Fitting a minibinder to a Streptomyces anti-sigma factor antagonist

This site on a Streptomyces anti-sigma factor antagonist mixes oily and charged surfaces at close quarters. Its loops set hydrophobic side chains among acidic ones, while a nearby helix sets them among arginines. Covering hydrophobic surface generally helps binding, but stripping water from a charge is costly unless a suitable partner takes its place.

The target sequence: MPETTHTWPTPCSPARRVGGTTVLELRGEIDIRTAPFVAARLDALTSCPRPDLVLDLRGTTFIDCAGIGVLCRARNRVLARHGRLRLVSTDPRFPRILRAVHLADVFDVWTRLPETATGPVAVAG

The starting minibinder, 71 residues long: SDDDKRFLEYLKRLFELYKEKGKLSSEDVEYLQRIIDNAEDVLDNGDDAEERRRVKIYAMSVLRELVDDDN

Co-folded model of the target and the binder:
């Protein structure tokens, strides 16, 4: 069954698991029109105990107030379940946006995938 | 609403002023234009009063942040 981003007007790729870590790649605009879809995906991915989630934002081109709200909701859900949320962004504007909305110290922002999200390839023998 | 229209006019006027003063890089001008367009869309089409309030605060906060860093 094909899994493609061009089939749906969605900003998300299918989530993947690397060990106990779930990686969700977001692409394009995360805004008022796409935020409900992203929120639904994140709600599902943060419903387990101790969710360990990496949101890869490197493919995003724009985020609005609704998009920030989606990130805050996911963080709150993760914290309530004693999990971990890490964001990956290489856009120097993203930390400035977080500062503008008083969230500079709220998110764990990385410039590359954490090693737990790159996972060693299991090699037999 | 009339308040939303006045807000948009004010936001756009500030944006034009800071562009004219050279307070914004060309990349920041492009991004702020998208922020303003997004805010206008939400205010024109949004049903939720809190959402409309949050988008206004967000747009102004980002504008001020990007200008401040260029000073």
């Amino acid at each position: 069954m094909p899994e493609t981003t061009h089939t749906w007007p969605t900003p998300c790729s299918p989530a993947r698991r690397v060990g106990g870590t779930t990686v969700l790649e977001l692409r394009g605009e995360i805004d008022i029109r796409t935020a409900p879809f992203v929120a639904a995906r994140l709600d599902a991915l943060t419903s387990c105990p101790r969710p360990d989630l990496v949101l890869d934002l490197r493919g995003t081109t724009f985020i609005d107030c609704a998009g920030i709200g989606v990130l805050c909701r996911a963080r709150n859900r993760v914290l309530a379940r004693h999990g971990r949320l890490r964001l990956v962004s290489t856009d120097p504007r993203f930390p400035r946006i977080l500062r503008a909305v008083h969230l500079a110290d709220v998110f764990d922002v990385w410039t590359r995938l954490p090693e737990t999200a790159t996972g060693p390839v299991a090699v037999a023998g | 609403s009339d308040d939303d229209k006045r807000f948009l006019e004010y936001l756009k006027r500030l944006f034009e002023l800071y562009k004219e003063k050279g307070k914004l890089s060309s990349e920041d001008v492009e991004y702020l234009q998208r922020i303003i367009d997004n805010a206008e869309d939400v205010l024109d089409n949004g049903d939720d009063a809190e959402e409309r309030r949050r988008v206004k605060i967000y747009a102004m906060s980002v504008l001020r942040e990007l200008v401040d860093d260029d000073n």

All structures and effects on binding here are computed estimates, untested by experiment.

At the start, the binder's second helix lies across target Phe62, and its third runs along the target helix bearing Arg96, Ile97 and Ala100. Each trial edits the working design, meaning the best binder so far, and is compared with it.

1. Ile35→Phe with Val55→Thr is predicted to improve binding. In the binder's second helix, Ile35 rests on target Phe62, and the larger ring keeps that contact while reaching target Asp64. Binder position 55, in the third helix, only grazes target Cys65 either way. Elsewhere the binder gains contact with target Ile32 and Ile97 but loses its hydrogen bonds to Thr61. Broader hydrophobic coverage may explain the gain, and both edits carry forward.

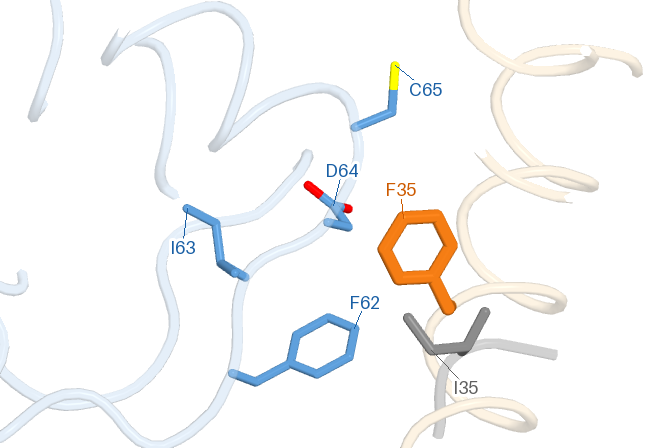
Ile35→Phe, with the old side chain in gray, the new one in orange, and target residues including Phe62 and Asp64 in blue. Dashes in these pictures mark polar contacts in a single prediction; the text follows the consensus of the predictions, so the two can differ.

2. Combining Glu27→Lys, Phe35→Trp and Tyr58→Val seems to hurt predicted binding badly. Beforehand, binder Glu27 brushes target Arg93, binder Phe35 meets target Phe62 and Asp64, and binder Tyr58 covers target Cys65, Ile68 and Val101. The variant cannot be placed reliably, so its contacts are unknown. Valine may leave that hydrophobic patch uncovered, or tryptophan may crowd its neighbors. The working design stands.

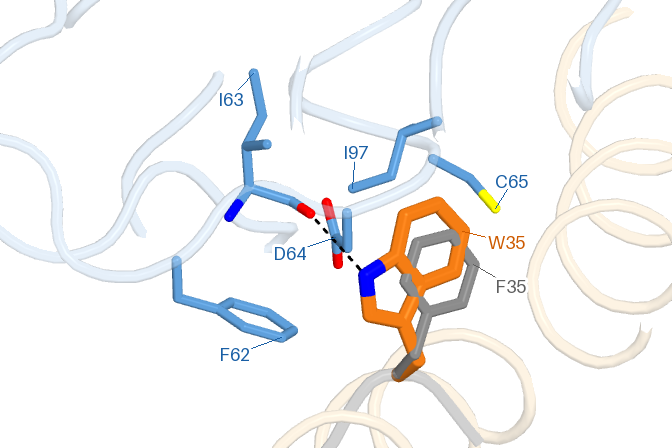
Phe35→Trp, with target Phe62, Asp64 and Ile97.

3. The Asn38→His, Gly46→Tyr and Glu65→Gln variant shows improved predicted binding. Binder His38 keeps asparagine's hydrogen bond to target Asp64 and trades contact with target Ile32 for Asp31 and Phe62. In a binder loop, Tyr46 covers target Ile32 where glycine makes no lasting contact. Binder Gln65 gives up glutamate's salt bridges to target Arg96 and Arg99 but lies against Arg99 and Ala100. The new ring contacts plausibly outweigh the lost charge pairing, and all three edits are kept.

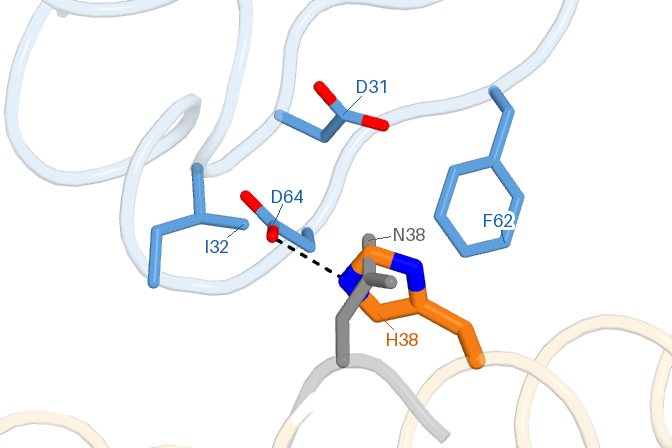
Asn38→His, with target Asp31, Ile32, Phe62 and Asp64.

4. The combined Phe35→Val, Glu51→Ile and Leu66→Phe change seems to help predicted binding. In the binder's third helix, Leu66 touches only target Arg96, whereas phenylalanine spans Arg93, Arg96 and Ile97. Binder Ile51 replaces an acid against target Ile32, a closer chemical match. Binder Val35 stays on target Phe62 but no longer reaches Ile97. Better hydrophobic packing is a likely cause, though no single edit can take the credit. All three join the working design.

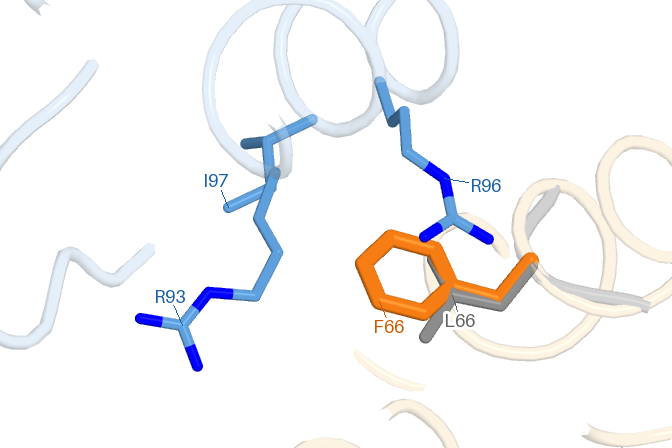
Leu66→Phe, with target Arg93, Arg96 and Ile97.

5. Were the binder to take on Asp28→Gln, Asp41→Trp and Phe66→Tyr, the expected result would be a large loss of binding. The aspartates' salt bridges, to target Arg96 and Arg33 respectively, disappear. The binder repositions, with its Trp41 landing on target Arg96, Ile97 and Ala100 and its Tyr66 finding no stable partner. Tryptophan may be competing for the surface that binder Phe66 otherwise covers. The edits are dropped.

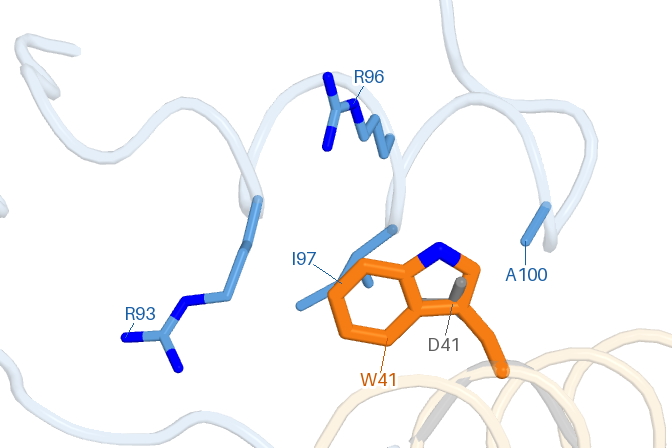
Asp41→Trp, with target Arg96, Ile97 and Ala100 and the old binder laid onto the new pose.

6. Arg34→Phe, His38→Arg and Asp69→Trp together are predicted to weaken binding sharply. In the working design, binder Arg34 pairs with target Glu29, binder His38 hydrogen-bonds to target Asp64, and binder Asp69 pairs with target Arg96 and Arg99. No trustworthy arrangement emerges for the variant. Aromatic rings cannot replace salt bridges, which may be part of the reason. None of the edits is kept.

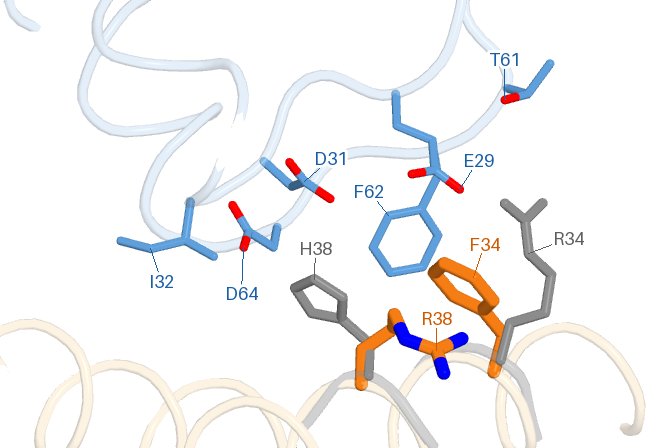
Arg34→Phe and His38→Arg laid onto the earlier design's pose, with target Glu29, Phe62 and Asp64.

7. Combining His38→Val, Tyr46→Leu and Phe66→Gln seems to hurt modeled binding severely. The edits remove rings that sit on target Phe62, Ile32 and Ile97 respectively, and valine's side chain cannot hydrogen-bond to target Asp64. The variant's position is uncertain, but thinner packing across the site is a reasonable explanation. The working design is unchanged.

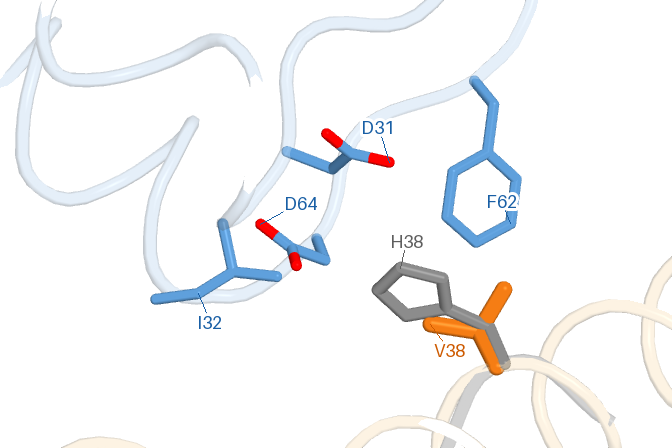
His38→Val laid onto the earlier design's pose, with target Asp31, Phe62 and Asp64.

8. The Arg34→Asn and Asp69→Gln variant shows greatly reduced predicted binding. Binder Asn34 still touches target Phe62 but loses the salt bridge to Glu29 and the hydrogen bond to the Thr61 backbone. Binder Gln69 hydrogen-bonds to target Arg99 in place of salt bridges to Arg96 and Arg99, and binder Phe66 slips off target Ile97. Neutral amides appear to be poor substitutes for charge at one or both positions, and neither is adopted.

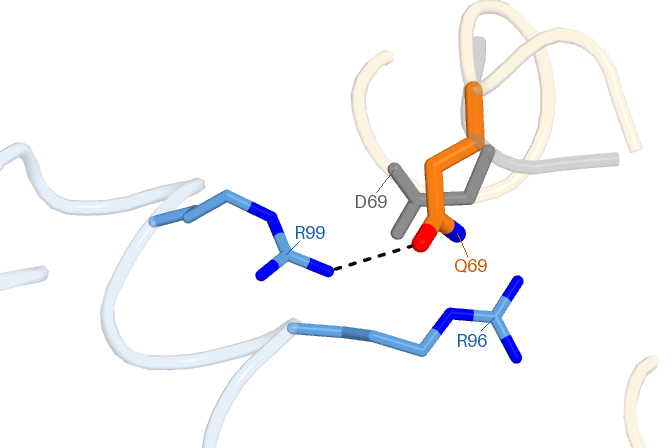
Asp69→Gln, with target Arg96 and Arg99.

9. The Lys23→Leu, Tyr31→Phe and Asp41→Ser change seems to do little to predicted binding. Binder loop position 23 has no lasting target contact either way. Binder Phe31 meets target Phe62, Arg93 and Ile97 just as tyrosine does, suggesting that the ring matters more than its hydroxyl. Binder Ser41 loses the salt bridge to target Arg33, which therefore looks dispensable. With no clear gain, the edits are set aside.

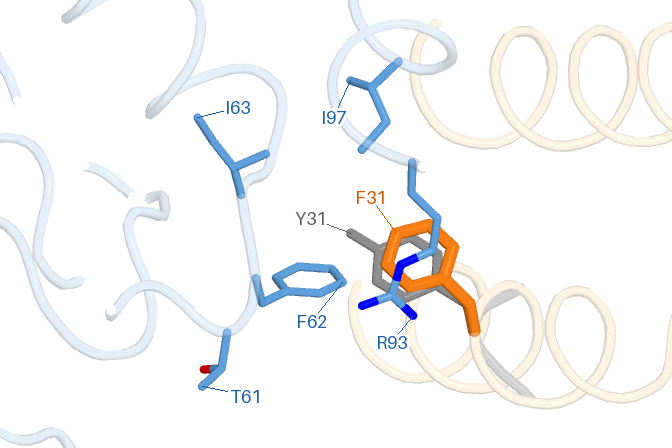
Tyr31→Phe, with target Phe62, Arg93 and Ile97.

10. Were the binder to adopt Arg34→Tyr, Val35→Leu and Asp70→Trp, predicted binding would fall steeply. Binder Tyr34 offers target Glu29 a hydrogen bond instead of a salt bridge, and binder Leu35 only skims target Phe62, where valine sits snugly. Binder Trp70 loses aspartate's pairing with target Arg96. The binder also shifts, and its Phe66 leaves target Ile97. Lost charge pairing may again contribute. The edits are discarded.

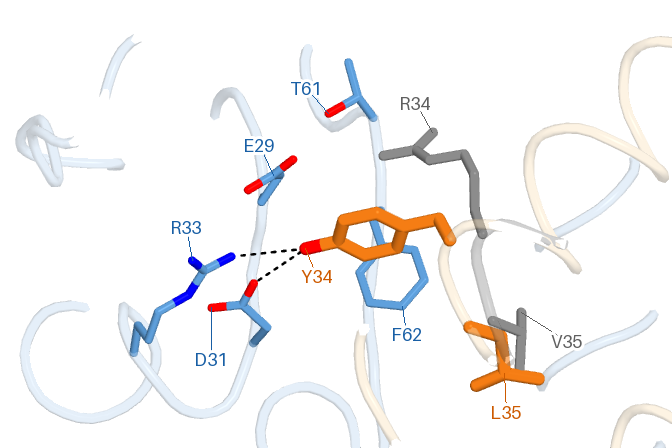
Arg34→Tyr and Val35→Leu, with target Glu29, Thr61 and Phe62.

11. Tyr31→Phe with Arg54→Asn has essentially no effect on predicted binding. The binder's ring at position 31 again keeps its contacts with target Phe62, Arg93 and Ile97. Binder position 54, in the third helix, just brushes target Cys65 as either residue, so there is probably little to lose. The working design stays.

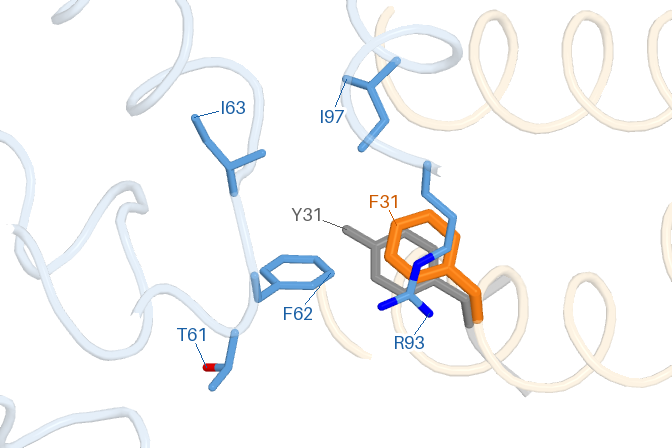
Tyr31→Phe, with target Thr61, Phe62, Ile63, Arg93 and Ile97.

12. Combining Asp28→Lys, Ile51→Leu and Phe66→Tyr seems to hurt computed binding badly. The original residues respectively pair with target Arg96, rest on target Ile32 and span target Arg93, Arg96 and Ile97. The variant has no dependable placement. Lysine could repel the arginines, and tyrosine's hydroxyl may fit poorly, but these effects cannot be separated. Nothing carries forward.

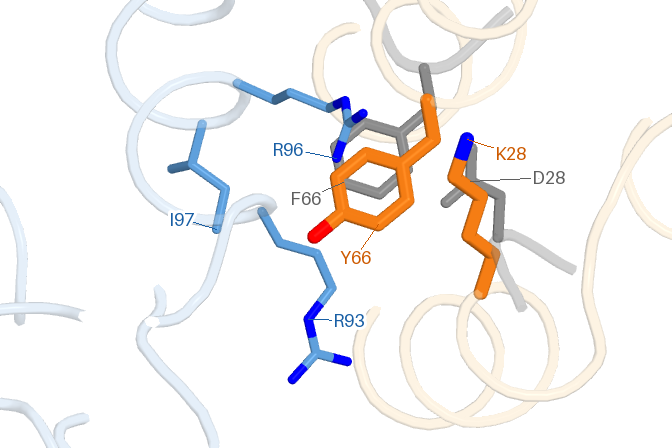
Phe66→Tyr and Asp28→Lys, with target Arg93, Arg96 and Ile97.

13. The Tyr31→Phe, Arg54→Asn and Tyr58→Phe variant shows roughly unchanged predicted binding. The first two edits behave as in trial 11, which isolates the third. Binder Phe58 loses tyrosine's hydrogen bond to the backbone of target Ile63 but still covers target Asp64, Cys65, Ile97 and Val101. Here too the ring appears to do most of the work. The working design is retained.

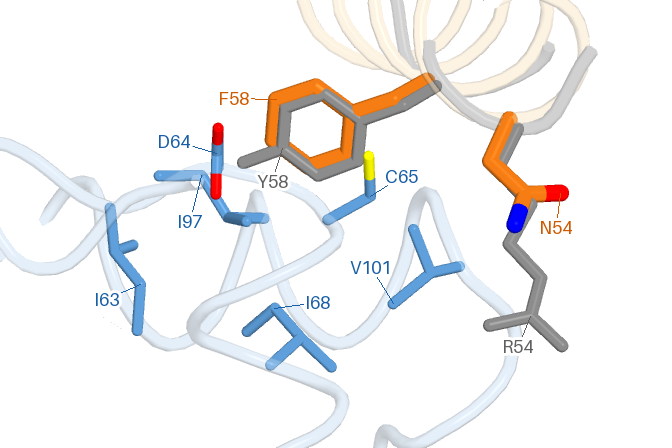
Tyr58→Phe and Arg54→Asn, with target Ile63, Cys65, Ile97 and Val101.

14. The Asp28→Glu and Tyr31→Trp change seems to hurt predicted binding. Binder Glu28 preserves the salt bridge to target Arg96, and binder Trp31 still meets target Phe62, Arg93 and Ile97, so their own contacts do not explain the decline. Binder Phe66 does lose target Ile97, perhaps because the larger side chains disturb their neighbor. Both edits are left behind.

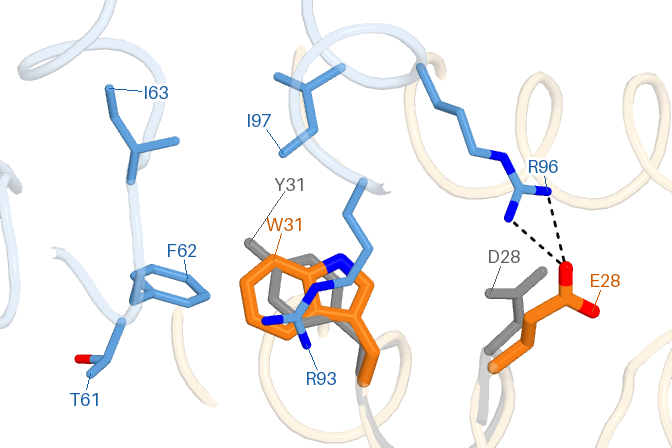
Tyr31→Trp and Asp28→Glu, with target Phe62, Arg93, Arg96 and Ile97.

15. Were the binder to take on Asp28→Ser, Val42→Ala and Phe66→Arg, a large loss of binding would be expected. Serine removes a charge partner for target Arg96, alanine shortens a side chain that only grazes target Ile32, and arginine replaces the ring lying against target Arg93, Arg96 and Ile97. The new complex is too uncertain to read, but repulsion between positive charges is a plausible cause. The edits are rejected.

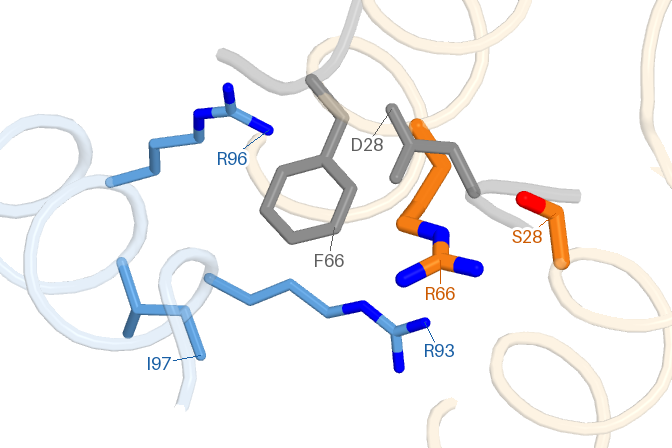
Phe66→Arg and Asp28→Ser, with target Arg93, Arg96 and Ile97.

16. Tyr31→Arg, Tyr46→Trp and Tyr58→Arg together are predicted to weaken binding greatly. Binder Tyr31 and Tyr58 both touch target Ile97 and nearby hydrophobic residues, while binder Tyr46 covers target Ile32. No convincing fit is found for the variant. Burying charges on that oily surface is probably costly, and tryptophan's share is unknown. The working design holds.

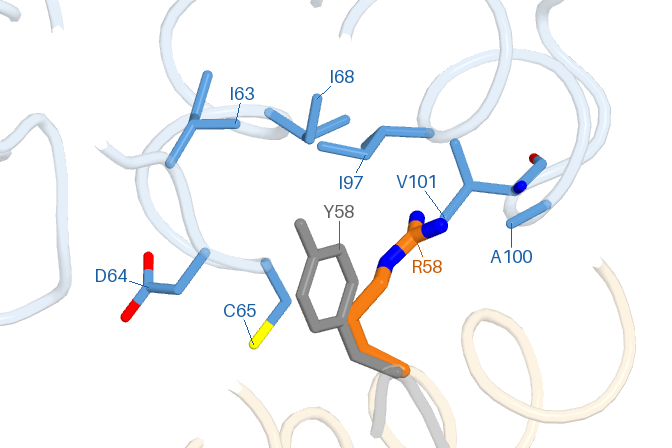
Tyr58→Arg laid onto the earlier design's pose, with target Cys65, Ile68, Ile97 and Val101.

17. Combining Asp41→Thr, Ile51→Leu and Phe66→Leu seems to hurt predicted binding severely. Binder Leu66 keeps target Arg96 but lets go of Arg93 and Ile97. Binder Leu51 remains on target Ile32, and binder Thr41 loses the salt bridge to target Arg33 that looks dispensable in trial 9. That points toward the missing ring, although binder His38 also loses its hold on target Asp64. The edits are not kept.

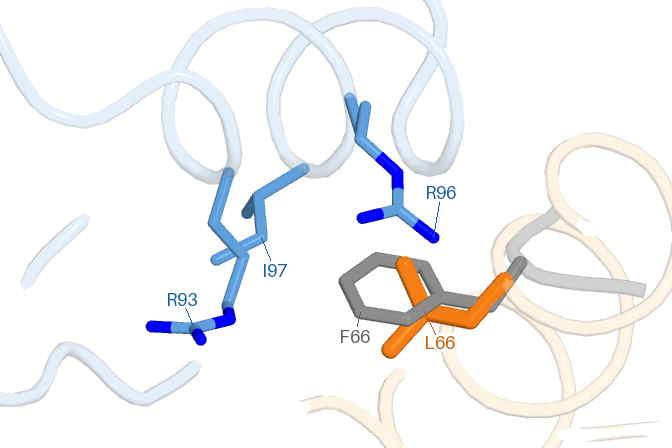
Phe66→Leu, with target Arg93, Arg96 and Ile97.

The best design overall comes from trial 4. It has a confidently modeled interface and is predicted to bind far better than the start, from which it differs by Ile35→Val, Asn38→His, Gly46→Tyr, Glu51→Ile, Val55→Thr, Glu65→Gln and Leu66→Phe.

Its sequence: SDDDKRFLEYLKRLFELYKEKGKLSSEDVEYLQRVIDHAEDVLDNYDDAEIRRRTKIYAMSVLRQFVDDDN

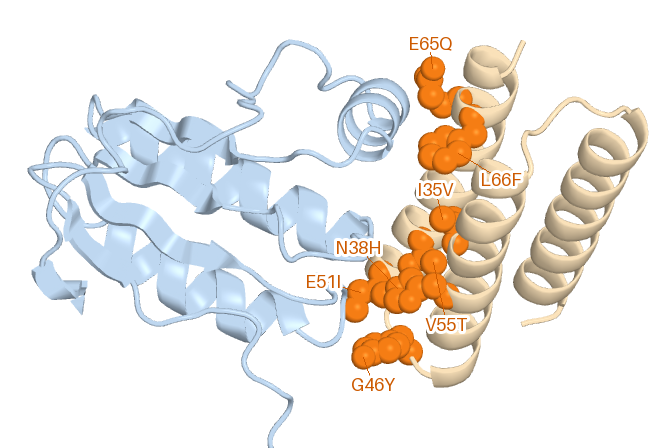
The final complex, with the target in pale blue, the binder in pale orange and side chains that differ from the start as orange spheres.

The predictions favor an aromatic center at binder positions 31, 58 and 66, gathered around target Ile97. Tyrosine or phenylalanine serves at 31 and 58, while phenylalanine is favored at 66. Toward the target's loops, the favored binder places Val35 on target Phe62, Tyr46 and Ile51 on target Ile32, and a hydrogen-bonding His38 beside target Asp64.

Around that center, the predictions favor complementary charges: binder Arg34 for target Glu29, and binder aspartates at 28, 69 and 70 for the patch formed by target Arg96 and Arg99. Binder positions 23, 41 and 54 appear more forgiving. Because the edits come in groups, most single-position preferences are inferences. The predictions argue against placing positive charge opposite the target's arginines, neutralizing the main salt bridges, shrinking the central rings, or adding bulk at binder positions 28 and 31 together.